The target is a bacterial cold-shock protein.

Target sequence: MQEGIVKFFNEEKGFGFIVPENGHDDIFVHVSGLISTDIRERDKVTFQTQSGKKGMNAVNVQKINVI

Starting nanobody (both chains are numbered sequentially): QVQLVESGGGLVQPGGSLRLSCAASGFISDDYIMGWYRQAPGKQRELVARFLVGGKKDYADSVKGRFTISGDNAKNTVYLQMNSLKPEDTAVYYCNAIEIFLEGDPGVESYWGQGTQVTVSS

The predicted pose of the binder on its target:
Amino acid sequence: MQEGIVKFFNEEKGFGFIVPENGHDDIFVHVSGLISTDIRERDKVTFQTQSGKKGMNAVNVQKINVI
Amino acid sequence: QVQLVESGGGLVQPGGSLRLSCAASGFISDDYIMGWYRQAPGKQRELVARFLVGGKKDYADSVKGRFTISGDNAKNTVYLQMNSLKPEDTAVYYCNAIEIFLEGDPGVESYWGQGTQVTVSS
Repeated sequence: MQEGIVKFFNEEKGFGFIVPENGHDDIFVHVSGLISTDIRERDKVTFQTQSGKKGMNAVNVQKINVI
Repeated sequence: QVQLVESGGGLVQPGGSLRLSCAASGFISDDYIMGWYRQAPGKQRELVARFLVGGKKDYADSVKGRFTISGDNAKNTVYLQMNSLKPEDTAVYYCNAIEIFLEGDPGVESYWGQGTQVTVSS
């Protein structure tokens, strides 16, 4: 379970990128990997990484409530 | 096979300018992101600027207002105009491309150039 901030999400094409909190490279997210289907730029999220044929994707992406 | 060819690095005085170029070939997908990262000795590689799908541009805070990414989609080429250069901009600058696949098994493939040295020194 990792945390990050949504860099952008293109709703028309159904993809975006997440900036991991740990400072590693941005992680690709496809709309099929979202639990929170309404993510947008600057949202804080939790996610897991999954290896696919084309490298690592973020999956199980959920917004985090700000406390 | 995707290939990235970088050019334009060099030695420049503080306050000077350089223009980097990166030409790409071999993309299969129509959706890709190109940009520039840099790595100074003893530091992690960091994003400098990238040209996102849909025309949006993404800059590191440390270079906003000084660096400009531009591109020619017909030539699969991106440029980095670096103005008001500072000693802390000294690094190897890498061209990066992320090829985005949205059909079948969605994902990305990432490609890196060999890097070009930029040195800002008196």

All structures and substitution effects described here are computed predictions, not experimental measurements.

## Round 1: V53D

V53D, in CDR2, is predicted to strengthen binding. The valine rests against the target's Phe15. Aspartate keeps that contact, adds Phe8 and Asn10, and hydrogen bonds to Asn10. A polar partner for that amide probably explains the gain, which comes even though binder Glu109 loses its salt bridge to target Lys54. This variant becomes the parent, the design on which further substitutions are made.

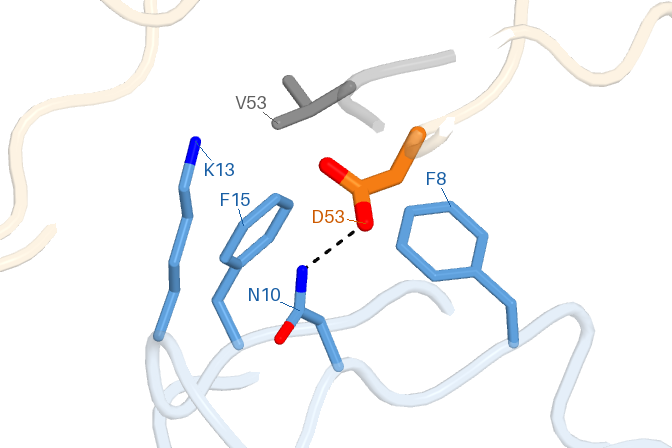
V53D, with the old side chain in gray, the new one in orange, and target Phe8, Asn10, Lys13 and Phe15 in blue. Here and below, any dashes link polar atoms that lie close in one sampled model; a bond that most other predictions lack is treated as absent in the text.

## Round 2: V108D

With V108D in CDR3, the design ranks far lower than the parent. Val108 lies against target Phe28 and shares a main-chain hydrogen bond with target Lys54. The variant cannot be placed reliably, so its contacts are unknown, but a likely cost is stripping water from a carboxylate beside an aromatic ring.

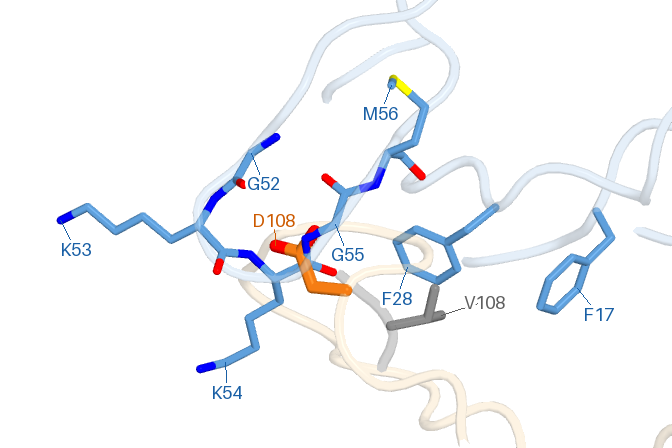
V108D overlaid on the parent's pose, near target Phe17, Phe28 and Gly52 through Met56.

## Round 3: D53I and D105G

Combining D53I in CDR2 with D105G in CDR3 is predicted to be strongly deleterious, and no dependable complex emerges. Isoleucine cannot make Asp53's hydrogen bond to target Asn10. Asp105 only grazes target Lys53 and Lys54, though glycine could loosen its loop. The two effects cannot be separated, and both substitutions are dropped.

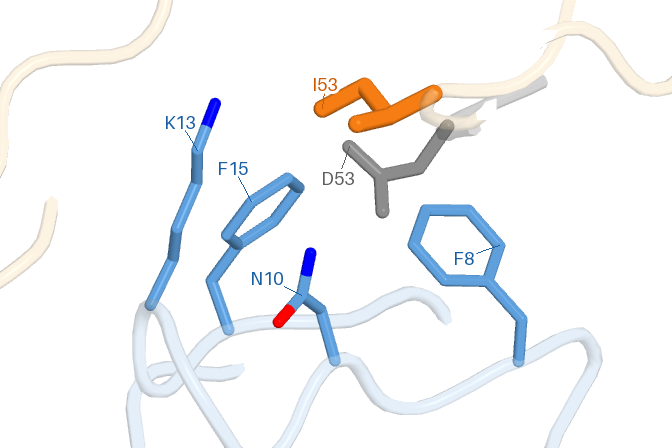
D53I superimposed on the parent's pose, with target Phe8, Asn10, Lys13 and Phe15.

## Round 4: D105E

D105E is predicted to be neutral. The aspartate just brushes target Lys53 and Lys54, and the longer glutamate makes no lasting contact. Keeping the charge at such a loosely engaged position seems to change little, and the parent retains Asp105.

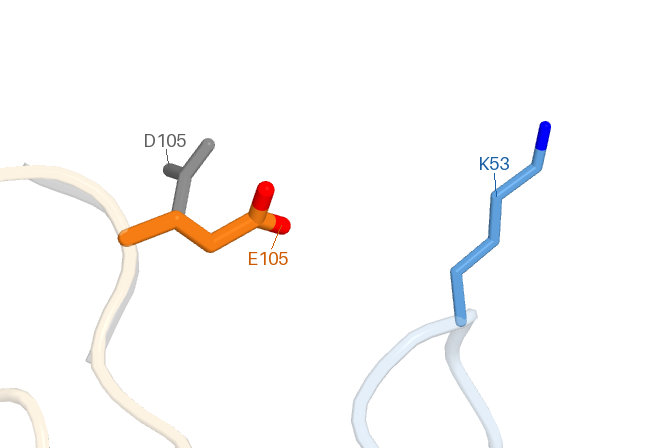
D105E beside target Lys53.

## Round 5: P106I

Predicted affinity is higher with P106I in CDR3. Proline contacts target His30, and its backbone hydrogen bonds to target Asn57. Isoleucine lacks that bond in this model but reaches both His30 and Phe28, so covering more ring surface with a branched hydrocarbon plausibly helps.

Elsewhere, binder Asp105 settles against target Lys53 and Lys54, and binder Glu109 regains its salt bridge to Lys54. P106I joins V53D in the parent.

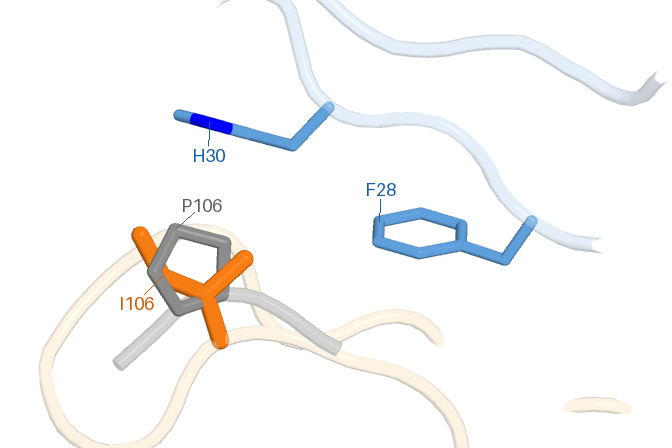
P106I with target Phe28 and His30.

## Round 6: I100Y

The predicted effect of I100Y, also in CDR3, is strongly negative. Ile100 nestles against target Phe15 and Phe28, whereas the tyrosine variant has no well-defined binding mode. An aromatic residue might seem a natural partner for these rings, but the space may be too tight for it or unsuited to its hydroxyl.

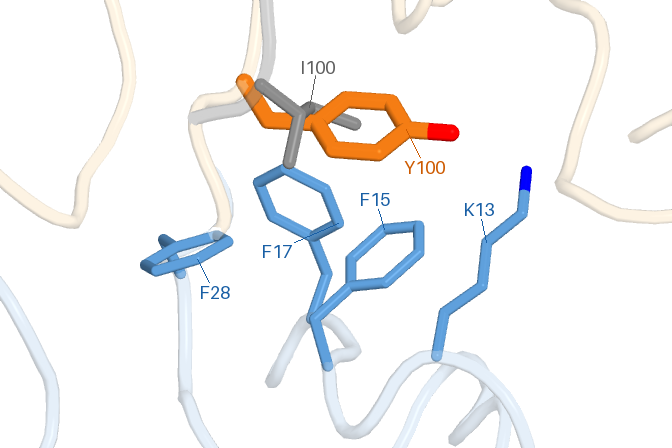
I100Y among target Lys13, Phe15, Phe17 and Phe28.

## Round 7: L52K and D105H

Together, L52K in CDR2 and D105H in CDR3 rank lower. Leu52 contacts target Lys7 and Phe8, while lysine only skims target Glu41. His105 keeps the aspartate's contacts with target Lys53 and Lys54. Binder Ile33 also loses target Phe17, and binder Lys56 loses its salt bridge to Glu41. The changes hint at a disturbance around CDR2, but neither substitution is tested alone.

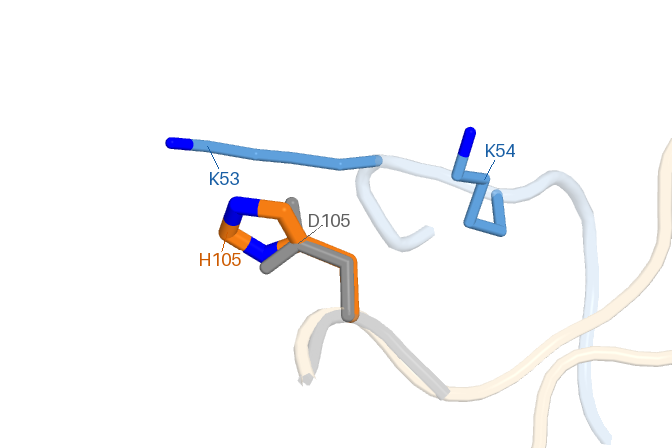
D105H next to target Lys53 and Lys54.

## Round 8: D53L

D53L is predicted to weaken binding. In this parent, Asp53 touches target Phe8 and hydrogen bonds to target Asn10. Leucine contacts only target Phe15, as the original valine does, which suggests that the polar interaction is worth more here than hydrophobic contact.

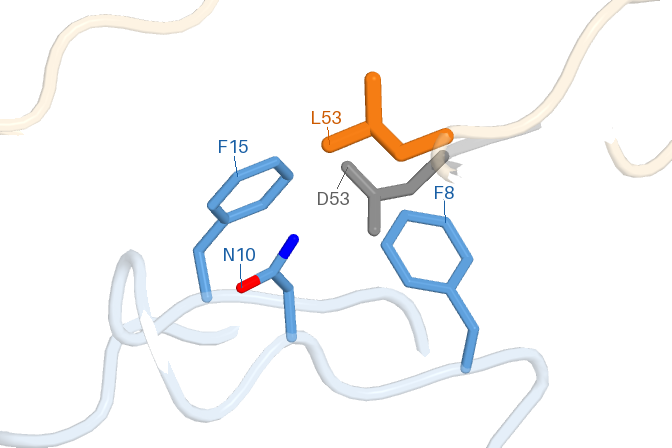
D53L with target Phe8, Asn10 and Phe15.

## Round 9: D53G

Removing the same side chain with D53G lowers predicted affinity. Glycine gives up target Phe8 and Asn10 without finding another stable partner, and binder Val108 loses its main-chain bond to target Lys54. Aspartate therefore appears to contribute interactions of its own, beyond simply replacing a hydrophobic group.

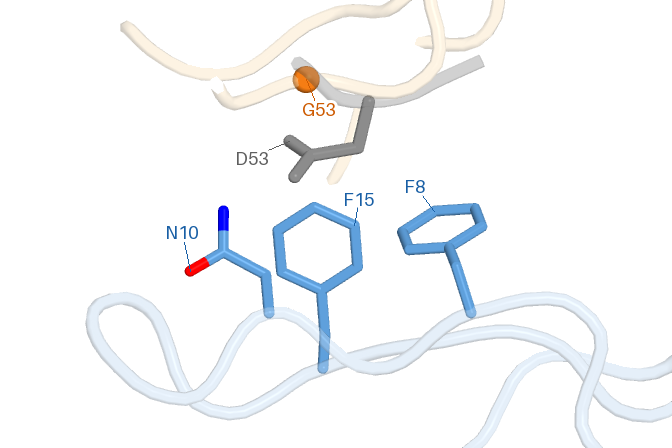
D53G alongside target Phe8, Asn10 and Phe15.

## Round 10: L102W and G107Q

The CDR3 pair L102W and G107Q ranks far below the parent. Leu102 sits against target Lys13 and Phe15, and Gly107 lightly touches target Phe28, Lys54 and Asn57. Both substitutions add bulk close to the target, so crowding is plausible, but there is no trustworthy model of the variant to show it.

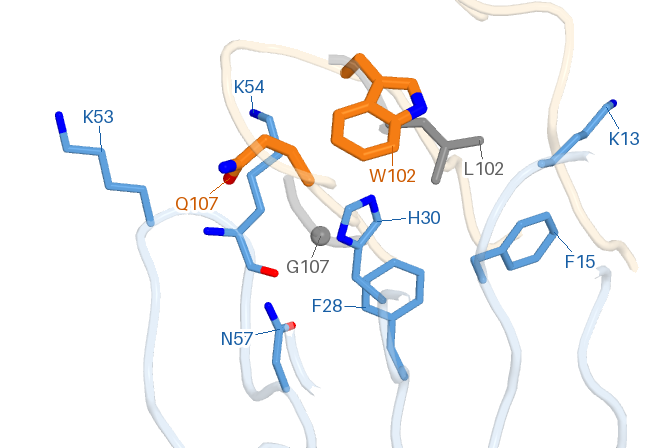
L102W and G107Q overlaid on the parent's pose, with target residues including Lys13, Phe15, Phe28, Lys54 and Asn57.

## Round 11: G107M

G107M on its own is predicted to weaken binding greatly, leaving the nanobody without a convincing placement. Gly107 passes close to target Phe28, Lys54 and Asn57. There may be no room for a long side chain, or the loop may need backbone angles that favor glycine. Either reading also fits the glutamine variant in round 10.

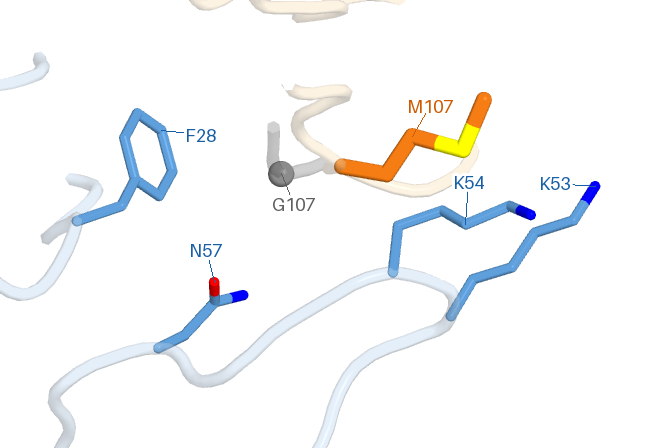
G107M near target Phe28, Lys53, Lys54 and Asn57.

## Round 12: D58E and V108T

D58E in CDR2 and V108T in CDR3 are jointly predicted to be beneficial. Glu58 preserves the salt bridge to target Lys7, without the aspartate's close packing. Thr108, branched like valine, keeps the contact with target Phe28 and the main-chain bond to target Lys54. Binder Leu52 loses its contact with target Phe8.

These contacts do not explain the gain, and neither substitution can be credited alone. Both pass into the parent.

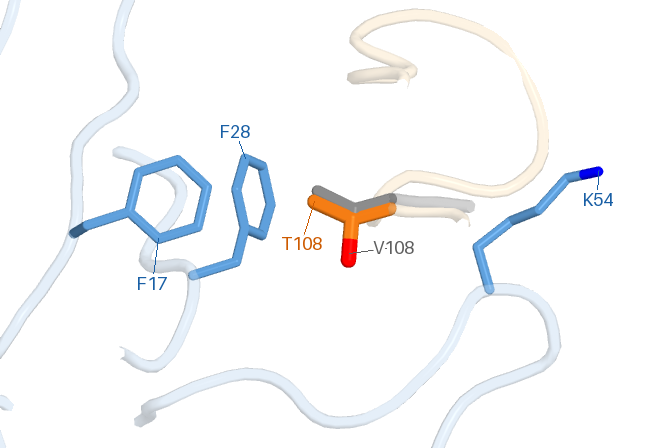
V108T with target Phe17, Phe28 and Lys54.

## Round 13: D105E and T108H

Predicted affinity is much lower with D105E plus T108H. Glu105 still contacts target Lys53 and Lys54. His108 keeps threonine's interactions and adds a hydrogen bond to the backbone of target Met56, while binder Ile100 gains target Phe17, so the contacts offer no explanation. Suspicion falls on the larger histidine because D105E is neutral in round 4, although on a different parent.

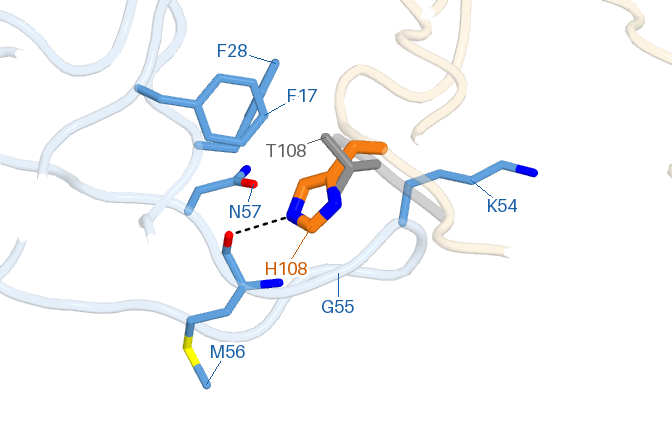
T108H amid target Phe17, Phe28 and Lys54 through Asn57.

## Round 14: E109I

E109I, in CDR3, leaves predicted affinity about unchanged. In this parent Glu109 leans on target Lys54 without a salt bridge, and isoleucine does likewise, while binder Leu52 recovers target Phe8. The charge seems dispensable here, but the substitution is not carried forward.

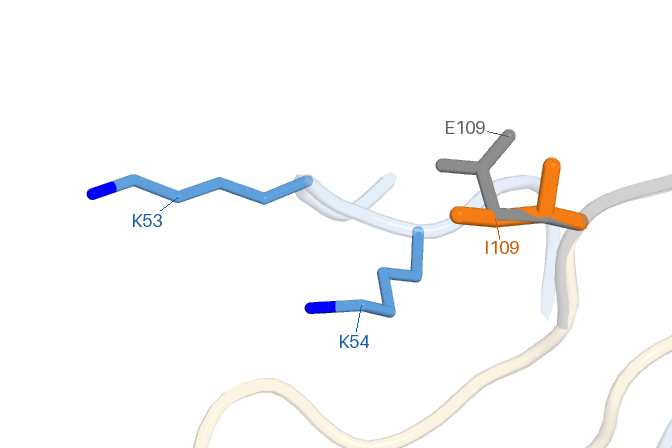
E109I beside target Lys53 and Lys54.

## Round 15: E58N

E58N has a large negative predicted effect. Glu58 forms a salt bridge with target Lys7, which the shorter, neutral asparagine cannot do, and the variant's placement is uncertain. Since both aspartate and glutamate make this bridge, the negative charge is probably what matters.

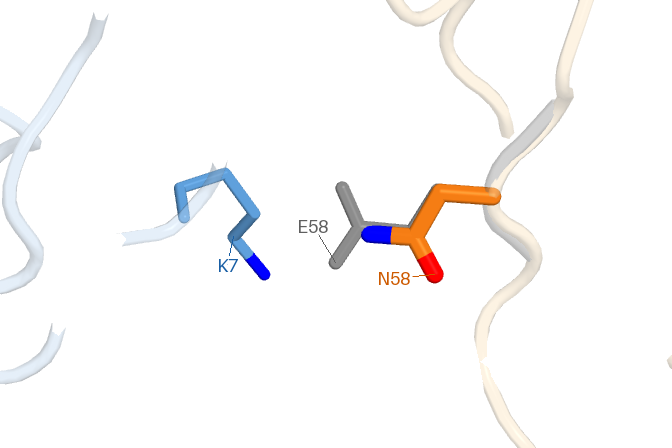
E58N superimposed on the parent's pose, next to target Lys7.

## Round 16: L102F

L102F ranks far lower. Leucine now lies against target Phe15 and Phe28, whereas phenylalanine keeps Phe15 but trades Phe28 for Lys13 and His30. The rigid ring may fit this surface less well than leucine, a reading consistent with the tryptophan variant in round 10.

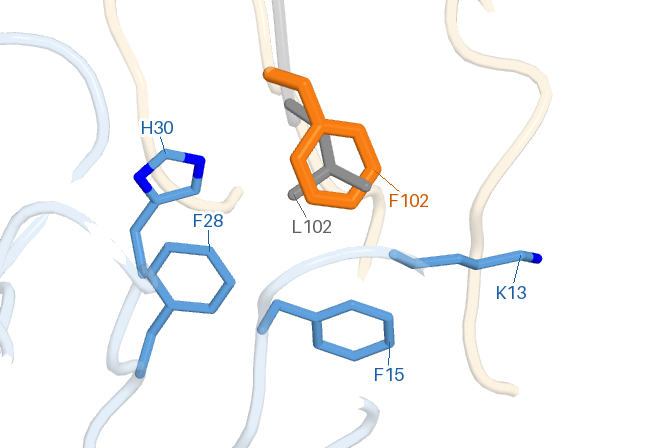
L102F with target Lys13, Phe15, Phe28 and His30.

## Round 17: F101L

At the neighboring position, F101L is predicted to be highly deleterious. Both side chains contact target Lys54, and binder Ile100 even gains target Phe17, so the contacts do not account for the drop. One possibility is that the ring offers the lysine a broader surface or a cation–π interaction.

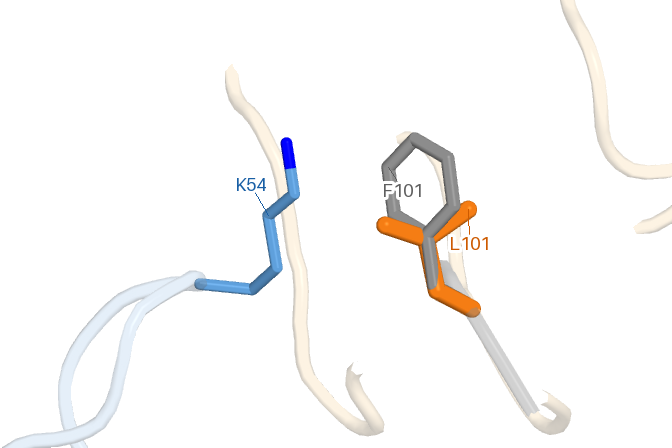
F101L next to target Lys54.

## Round 18: D105Y

D105Y is predicted to weaken binding. Aspartate touches target Lys53 and Lys54, while tyrosine rests on Lys53 and hydrogen bonds to the Lys54 backbone. Binder Phe101 loses its contact with Lys54, and binder Thr108 its main-chain bond to it. The bulky, uncharged ring may gain its hydrogen bond at the expense of the loop's wider grip.

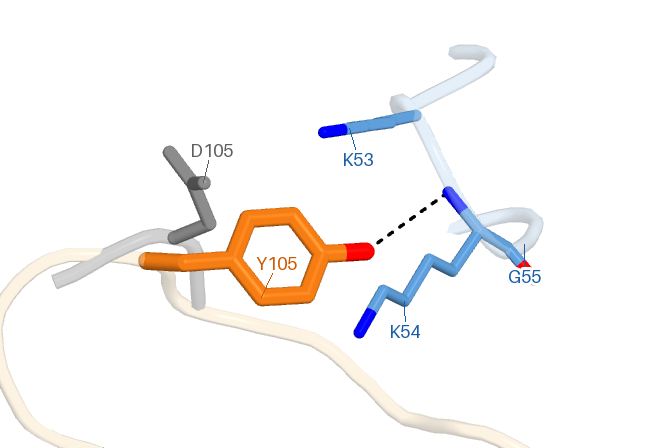
D105Y near target Lys53, Lys54 and Gly55.

## Round 19: I100N and E109D

I100N with E109D ranks much lower and yields no reliable complex. In the parent, Ile100 meets target Phe15 and Phe28, and Glu109 meets target Lys54. A polar amide against the phenyl rings is the likelier problem, given that position 109 tolerates isoleucine, but this pair does not isolate it.

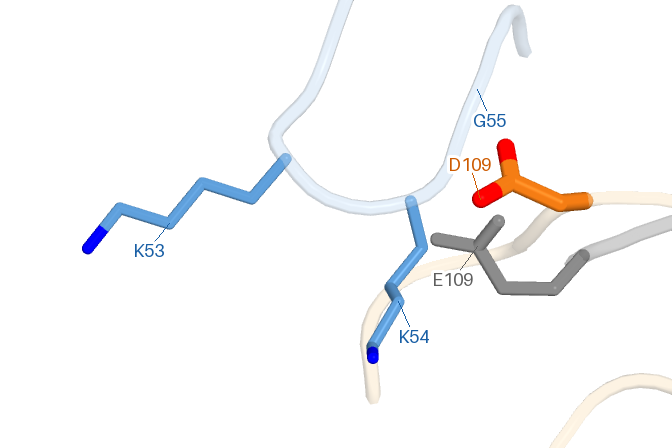
E109D overlaid on the parent's pose, with target Lys53, Lys54 and Gly55.

## The final design

The best design is the parent from round 12, carrying V53D, D58E, P106I and V108T. It ranks far higher than the starting nanobody, and its interface is predicted with moderate confidence.

Final sequence: QVQLVESGGGLVQPGGSLRLSCAASGFISDDYIMGWYRQAPGKQRELVARFLDGGKKEYADSVKGRFTISGDNAKNTVYLQMNSLKPEDTAVYYCNAIEIFLEGDIGTESYWGQGTQVTVSS

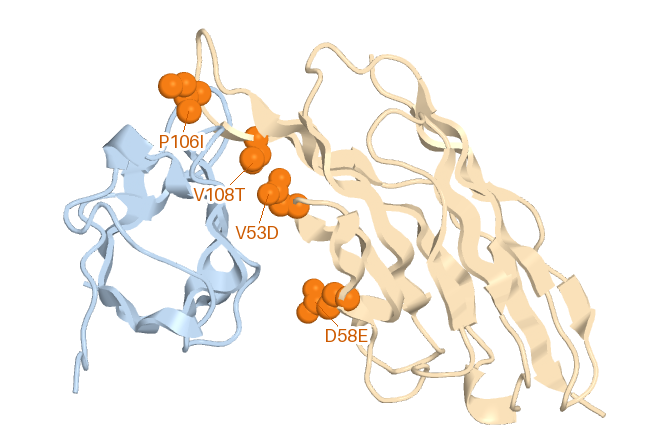
The final complex, with the target in pale blue, the binder in pale orange and the side chains that differ from the start as orange spheres.

## What this target wants from a binder

The predictions favor medium-sized aliphatic side chains against the target's Phe15, Phe28 and His30, supplied by binder Ile100, Leu102 and Ile106. Next to them, they favor glycine at 107 and a compact, branched threonine or valine at 108, whose backbone pairs with target Lys54. Binder Phe101 and Asp105 also contact that lysine and are worth keeping, while position 109 appears more forgiving.

Around this core, the models favor matched polar partners, especially binder Asp53 for target Asn10 and an acid at binder position 58 for target Lys7. Binder Asp31, Arg50 and Lys56 form salt bridges with target Lys13, Asp26 and Glu41 respectively, and binder Ile33 meets target Phe8 and Phe17, though these positions are never varied.

On the binder, the predictions argue against tyrosine at 100 or 105, an aromatic ring at 102, leucine at 101, a long side chain at 107, aspartate at 108, and giving up the acid at 53 or 58.